The target is a protein-tyrosine-phosphatase from Panagrellus redivivus, possibly a single domain of it.

Target sequence: MYSYKLYVYGINGLAPITVVTRLTGCKGISPKELFILYFVSPICGSAFGNILMTSPKPAQKVTSLDDKSILLSGKTLRDQLVEMTDTMFNDRYMLIDVRKPHEYEGGHIKHAINIYQKDQTVKYLYERDCFNIRKFRIPIFYSETKTRALLMLQAVRKADRGRNMSRYAFLDYPEQYVLDGGYKEFYTSFNAERDLCEPNLYVPRQQG

Starting nanobody binder, numbered sequentially along the chain: EVQLVESGGGLVQAGGSLRLSCVASGIDIKDDMMAWYRQPPGNERDWVATIDDDKPEYADSVKGRFTVSRDNAKNTLYLQMNSLEPEDTATYYCWDVDDDIWGQGTLVTVSS

Structure prediction before any mutation:
Amino acid sequence: MYSYKLYVYGINGLAPITVVTRLTGCKGISPKELFILYFVSPICGSAFGNILMTSPKPAQKVTSLDDKSILLSGKTLRDQLVEMTDTMFNDRYMLIDVRKPHEYEGGHIKHAINIYQKDQTVKYLYERDCFNIRKFRIPIFYSETKTRALLMLQAVRKADRGRNMSRYAFLDYPEQYVLDGGYKEFYTSFNAERDLCEPNLYVPRQQG
Amino acid sequence: EVQLVESGGGLVQAGGSLRLSCVASGIDIKDDMMAWYRQPPGNERDWVATIDDDKPEYADSVKGRFTVSRDNAKNTLYLQMNSLEPEDTATYYCWDVDDDIWGQGTLVTVSS
Repeated sequence: MYSYKLYVYGINGLAPITVVTRLTGCKGISPKELFILYFVSPICGSAFGNILMTSPKPAQKVTSLDDKSILLSGKTLRDQLVEMTDTMFNDRYMLIDVRKPHEYEGGHIKHAINIYQKDQTVKYLYERDCFNIRKFRIPIFYSETKTRALLMLQAVRKADRGRNMSRYAFLDYPEQYVLDGGYKEFYTSFNAERDLCEPNLYVPRQQG
Repeated sequence: EVQLVESGGGLVQAGGSLRLSCVASGIDIKDDMMAWYRQPPGNERDWVATIDDDKPEYADSVKGRFTVSRDNAKNTLYLQMNSLEPEDTATYYCWDVDDDIWGQGTLVTVSS
């Protein structure tokens, strides 16, 4: 038995709702089956069920590499990791480490998955079997600092706009963040807390 | 110390060619995502080209005219610029995206 969680989408105030089902993982769930879960679930029998069928809020503008509205502080991420259960965190967020594999294996933030190529990240976010679940989660990208992650966010936003050109102001992933300061700053700030990074180590890129 | 140093800029007539170089010291750029940006006079920096895993990408305005490449033995990034137009006039910057290091820039002026 597996549970799917639906979240009421908002800027900061997500209220998780749990839908219990016999269906397993992302594979084998058709859009039609997921639609039934959204609209006929007893847990979602209020206005929240209708909210989940509306388009996500209009696109957040990514105007420059220095746009602070998309930057997520390390403290905010740390607080989310500590305050939420593992299940709640993974149902709300997709934490994506966009560094090369040896950097990720040398230490990464708990729950992070490693996808460093733009086309593979877009493929992951729009994977047919999982899209109807993933689109309710918030992507958070990080790299060693913020730069590679910012370029990744921009590539995903460009793909999202291209995918939704026929739907005025609609995006599949309207809310996305980049970890300000990247893994370097997060690790440096929080490595005393043993359960935030896996392994609790950092392999720096610089040679000198 | 770590630095990127661009060279090869200058004055060229429309239709001409230039090759820009960006020499890295203190770091190895072999496995890094590298980029060229340009800043036209009085404007913001615009993306020109990126190379990651030896896969180049280009801004639409330069496709077919510009080629990004690197020589790992020389720890150097190149931008070959052909069929230059006056709108290509800018200061060109090399950027190591993974290490977040910019060069000082090299000025390219294309006269009509």

All structures and outcomes here are computed predictions, not measurements.

With D to E at position 54 and D to I at position 99 introduced into the binder, its predicted affinity falls sharply. D54, in CDR2, has no stable contact. D99, in CDR3, forms a salt bridge with target R205 but lies near the like-charged target E144, and isoleucine can keep neither interaction. The variant has no reliable pose, so blame cannot be assigned. The starting design remains the current lead.

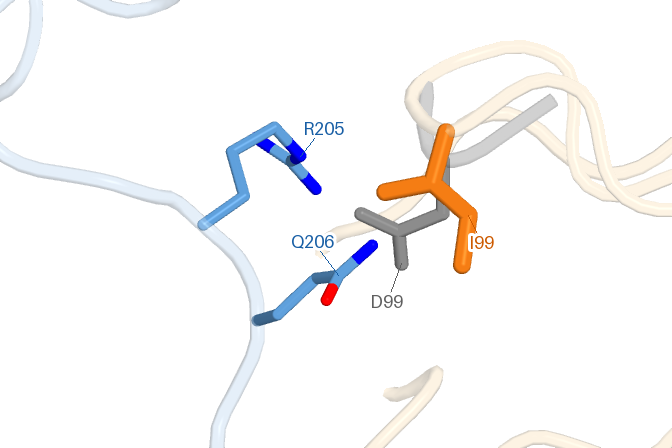
D to I at position 99 by target R205 and Q206, overlaid on the earlier pose, with the old side chain gray, the new one orange and target residues blue. Each close-up shows one of several predicted models, with close polar atoms joined by dashes; the text goes by what most predictions agree on, which may be fewer bonds.

Next are M to W at position 33 and D to E at position 54: predicted binding improves. In CDR1, M33 rests against target L151 alone, whereas W33 reaches K118, R148, L151 and M152. A broad indole plausibly suits this mix of hydrophobic groups and long basic side chains. E54 makes no stable contact, though the replacements are not separated here. The pose shifts, and salt bridges from binder D32 to target K100 and binder D52 to target K118 replace several earlier polar contacts. This variant becomes the current lead.

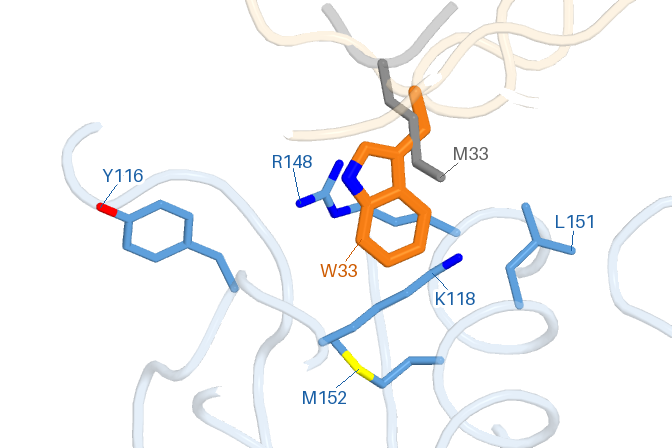
M to W at position 33, with target Y116, K118, R148, L151 and M152.

Scoring D to T at position 28 suggests essentially unchanged binding. In CDR1, D28 only grazes target R205, while T28 hydrogen-bonds through its backbone to target Q206. Binder E54 gains a hydrogen bond to the backbone of target D119 but also approaches its negative charge, so the effects may offset. The replacement is not kept.

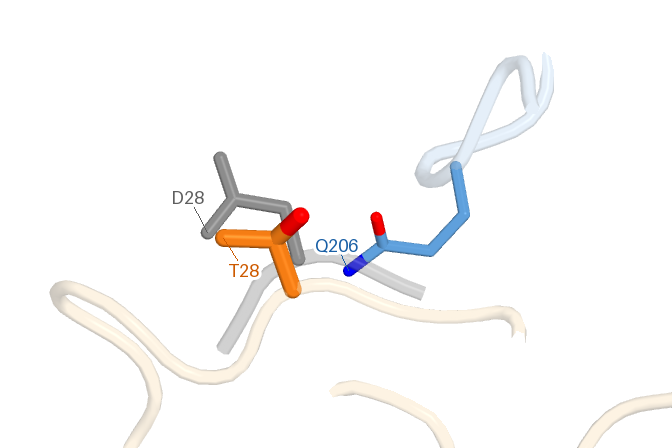
D to T at position 28, with target Q206.

With E to W at position 57, modelled affinity drops steeply. E57, in CDR2, merely brushes target K158. The tryptophan lies against target K118, but the pose moves, and the salt bridges of binder D32 and D52 disappear, along with binder I27's contact with target Q206. The new packing apparently costs more than it supplies, and the current lead stands.

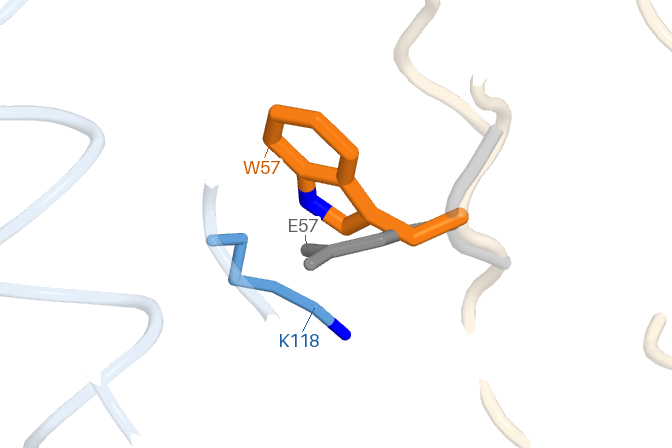
E to W at position 57 by target K118, with the old binder overlaid on the new pose.

For T to V at position 50 together with E to D at position 57, predicted binding worsens greatly. One replacement removes a hydroxyl and the other shortens an acid. Neither original CDR2 residue has a firm target contact, and no dependable pose emerges, leaving the loss unexplained. Both are discarded.

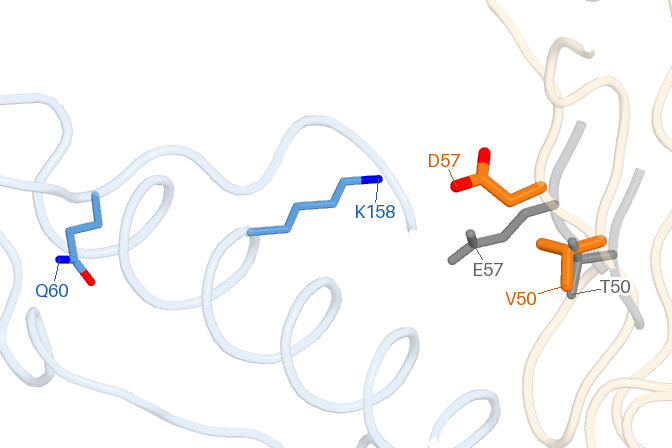
E to D at position 57 and T to V at position 50, with target Q60 and K158.

Scoring D to I at position 99 on its own suggests better binding. Isoleucine gives up the salt bridge to target R205 and hydrogen bond to Q206 but still packs against R205. Removing an acid from beside target E144 may outweigh those losses, and binder D28 gains a backbone hydrogen bond to R205. This sequence differs from the first variant only by W33, so the tryptophan appears to make the replacement workable. The variant becomes the current lead, carrying W33, E54 and I99.

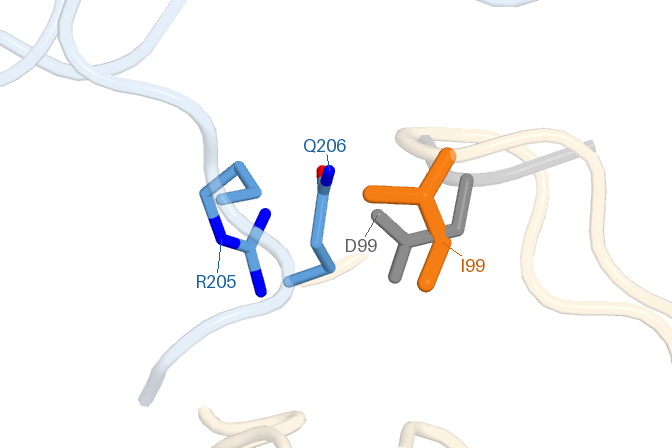
D to I at position 99, with target R205 and Q206.

With V to I at position 97, computed affinity holds steady. Both CDR3 residues pack against target T147, R148 and L151, so the extra carbon finds no new partner. The backbone hydrogen bond to T147 is lost, as is a salt bridge from binder E57 to target K158, at no evident net cost. The current lead keeps valine.

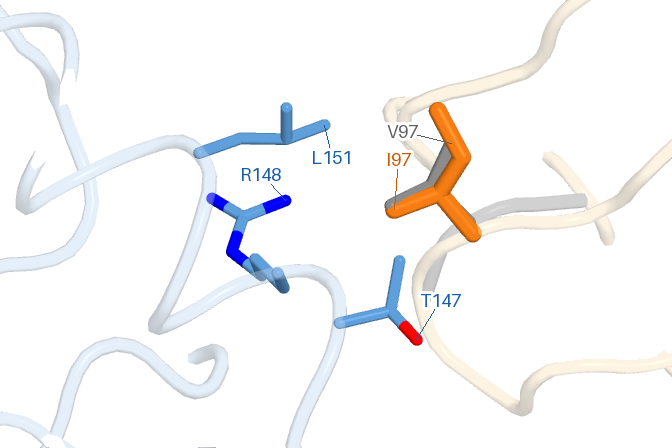
V to I at position 97, with target T147, R148 and L151.

The next replacements are D to A at position 53 and W to N at position 95: predicted binding deteriorates badly. D53, in CDR2, touches target Q117 and K118 and hydrogen-bonds to the K118 backbone, while W95, in CDR3, rests on target T147. Alanine cannot make that side-chain bond, and asparagine offers far less surface. Either could explain the lack of a credible pose, and neither is kept.

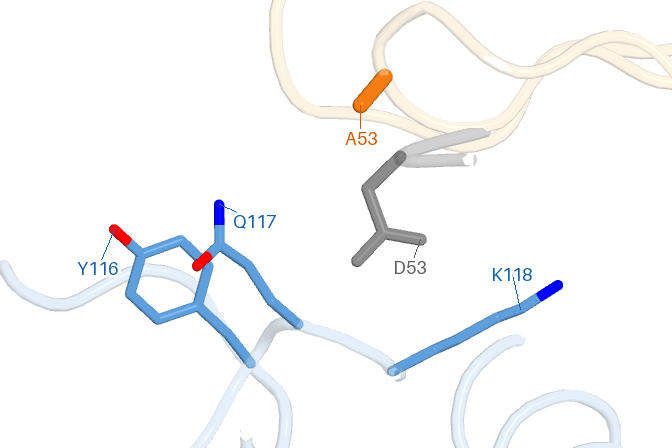
D to A at position 53, overlaid on the earlier pose, with target Y116, Q117 and K118.

Scoring D to Q at both positions 31 and 98 suggests much poorer binding. D31, in CDR1, only skims target K100 and R148, but D98, in CDR3, forms salt bridges with target R148 and R205. Neutral glutamine cannot replace these, a likely cause, although position 31 may contribute. No pose is well defined, and the current lead is unchanged.

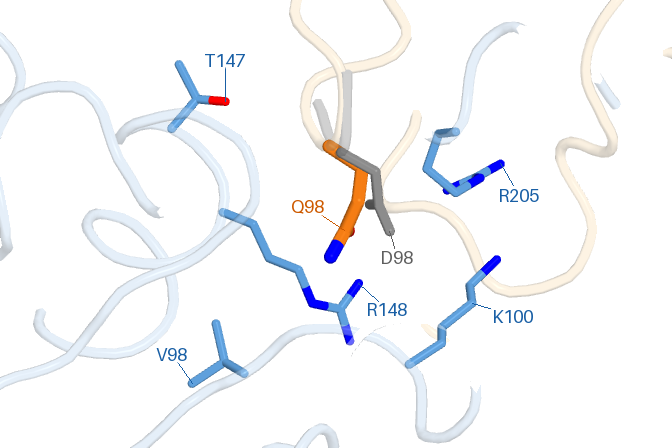
D to Q at position 98, overlaid on the earlier pose, with target V98, K100, T147, R148 and R205.

With D to H at position 53 and V to W at position 97, expected affinity falls heavily. Histidine replaces the acid bonded to the target K118 backbone, and tryptophan puts a double ring where valine meets target T147, R148 and L151. Lost bonding or crowding could be responsible, but without a trustworthy pose this remains open. Both are dropped.

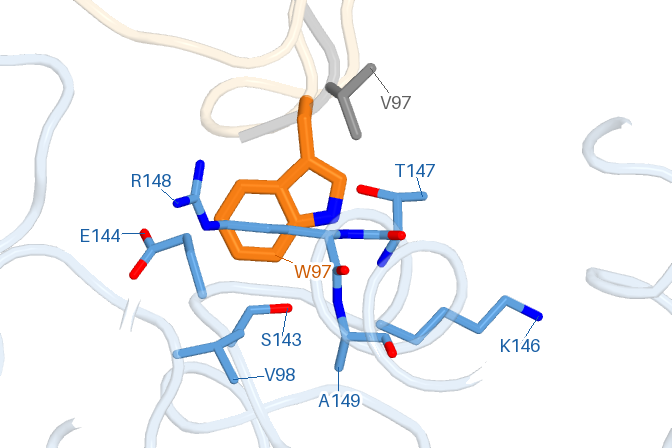
V to W at position 97, overlaid on the earlier pose, with nearby target residues including K146, T147 and R148.

For I to L at position 27 with D to Y at position 31, both in CDR1, modelled binding worsens markedly. Leucine packs against target R205 as isoleucine does, and tyrosine, like aspartate, makes only glancing contact with target K100. The contacts do not account for the decline, though losing negative charge near a basic patch might. The current lead stays.

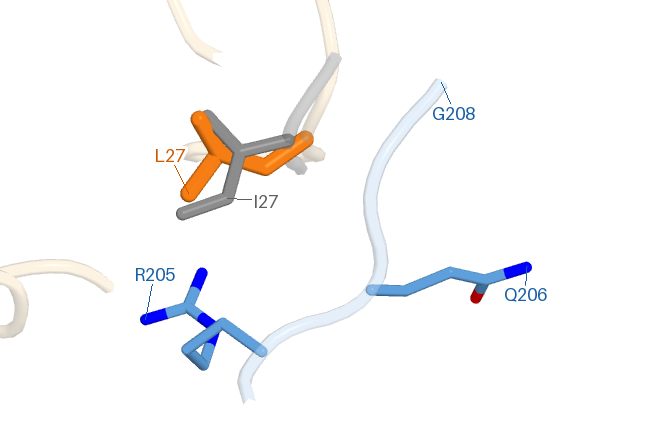
I to L at position 27, with target R205, Q206 and G208.

Scoring D to N at position 32 with D to G at position 53 suggests far weaker binding. Asparagine lacks the charge with which D32, in CDR1, bridges target K100 and R205, and glycine removes the side chain bonded to the target K118 backbone. The variant finds no convincing pose and is set aside, with the two effects unresolved.

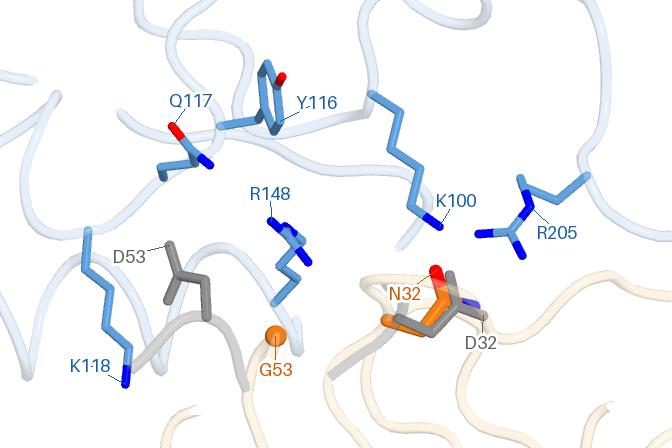
D to G at position 53 and D to N at position 32, overlaid on the earlier pose, with target residues including K100, K118 and R205.

With D to T at position 28 introduced again, now alongside I99, predicted affinity falls. Both residues make the same backbone hydrogen bond to target R205, so the contacts offer no explanation. A replacement that is neutral in one background can evidently be costly in another. D28 is retained.

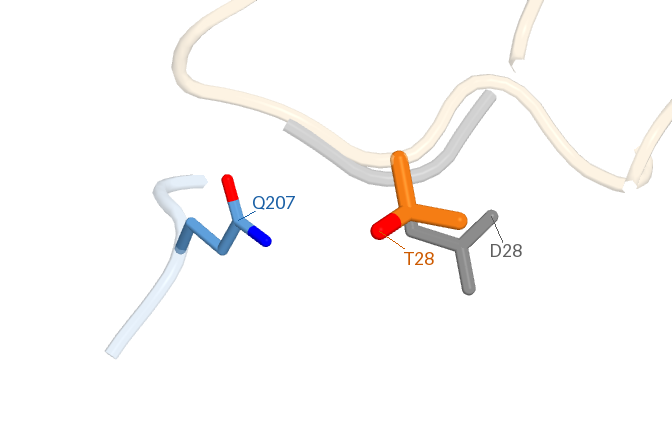
D to T at position 28, with target Q207.

For D to R at position 31, computed binding worsens severely. Arginine makes only faint contacts with target K100, Y116, Q117 and R148, and binder D53 loses its packing and hydrogen bond with target K118. Positive charge is probably unwelcome beside K100 and R148, consistent with the poor showing of the other variants that remove this acid. The current lead keeps D31.

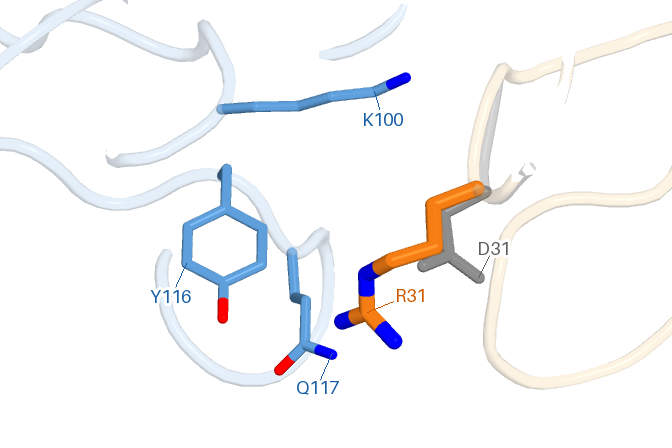
D to R at position 31, with target K100, Y116 and Q117.

Scoring V to Y at position 97 suggests stronger binding. Tyrosine preserves packing against target T147 and L151, and trades valine's backbone hydrogen bond to T147 for one between the binder backbone and that of target R148. Binder D100 gains hydrogen bonds to target T145 and the backbones of K146 and T147. The ring may seat CDR3 more favorably, outweighing contacts lost by binder D53 and E57. This variant becomes the current lead.

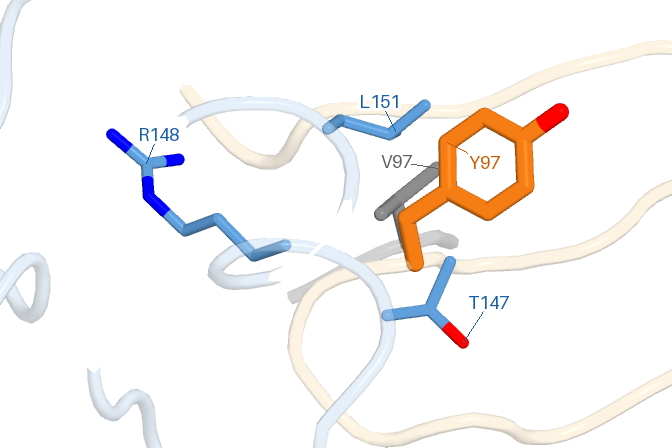
V to Y at position 97, with target T147, R148 and L151.

With D to E at position 100, modelled affinity declines. Glutamate reproduces aspartate's contacts with target T145, K146 and T147. Elsewhere, binder E54 loses a salt bridge to target K118 and binder D53 nears the like-charged target D119, although binder E57 and Y97 regain bonds. The longer side chain may nudge the binder out of its preferred position. It is not kept.

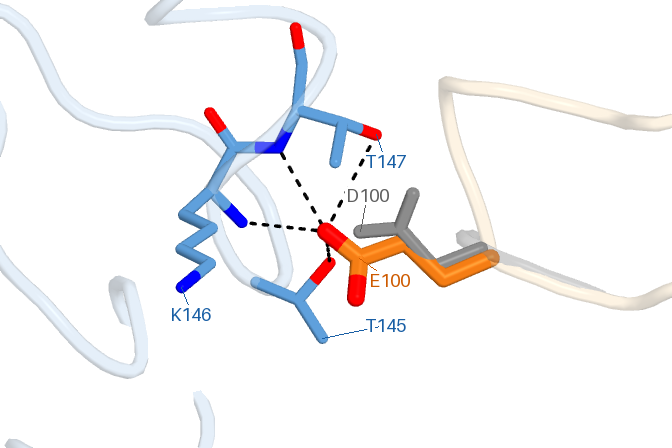
D to E at position 100, with target T145, K146 and T147.

The best design overall carries W33, E54, Y97 and I99. It has a confidently modelled interface and is predicted to bind far better than the starting design.

Final sequence: EVQLVESGGGLVQAGGSLRLSCVASGIDIKDDWMAWYRQPPGNERDWVATIDDEKPEYADSVKGRFTVSRDNAKNTLYLQMNSLEPEDTATYYCWDYDIDIWGQGTLVTVSS

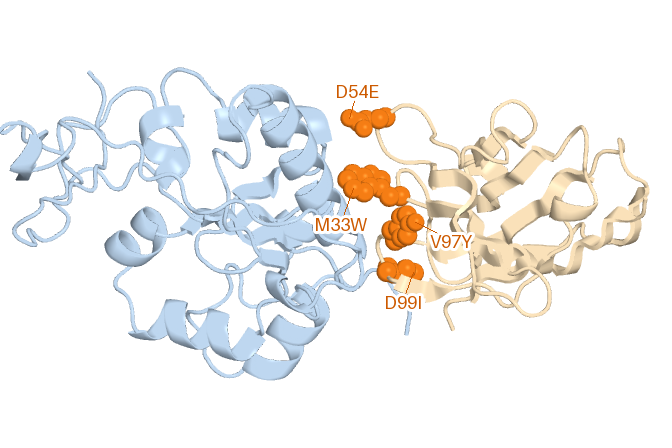
The final complex, with the target pale blue, the binder pale orange and side chains that differ from the start as orange spheres.

Against this target, the predictions favor an aromatic center surrounded by acids. Binder W33 covers target K118, R148, L151 and M152, and binder Y97 adjoins it on T147 and L151. Binder D32 and D98 pair with the basic patch of target K100, R148 and R205, while binder D52, D53 and E54 gather around target K118. Binder position 100 favors the shorter acid, aspartate, against target T145 to T147. Position 99 is the exception: with W33 present, hydrophobic isoleucine is preferred to an acid near target E144.

The predictions disfavor arginine at binder position 31, tryptophan at 57 and, in the improved background, threonine at 28. They also argue against removing the acids at 32, 53 and 98 or the tryptophan at 95, though that evidence comes only from paired replacements.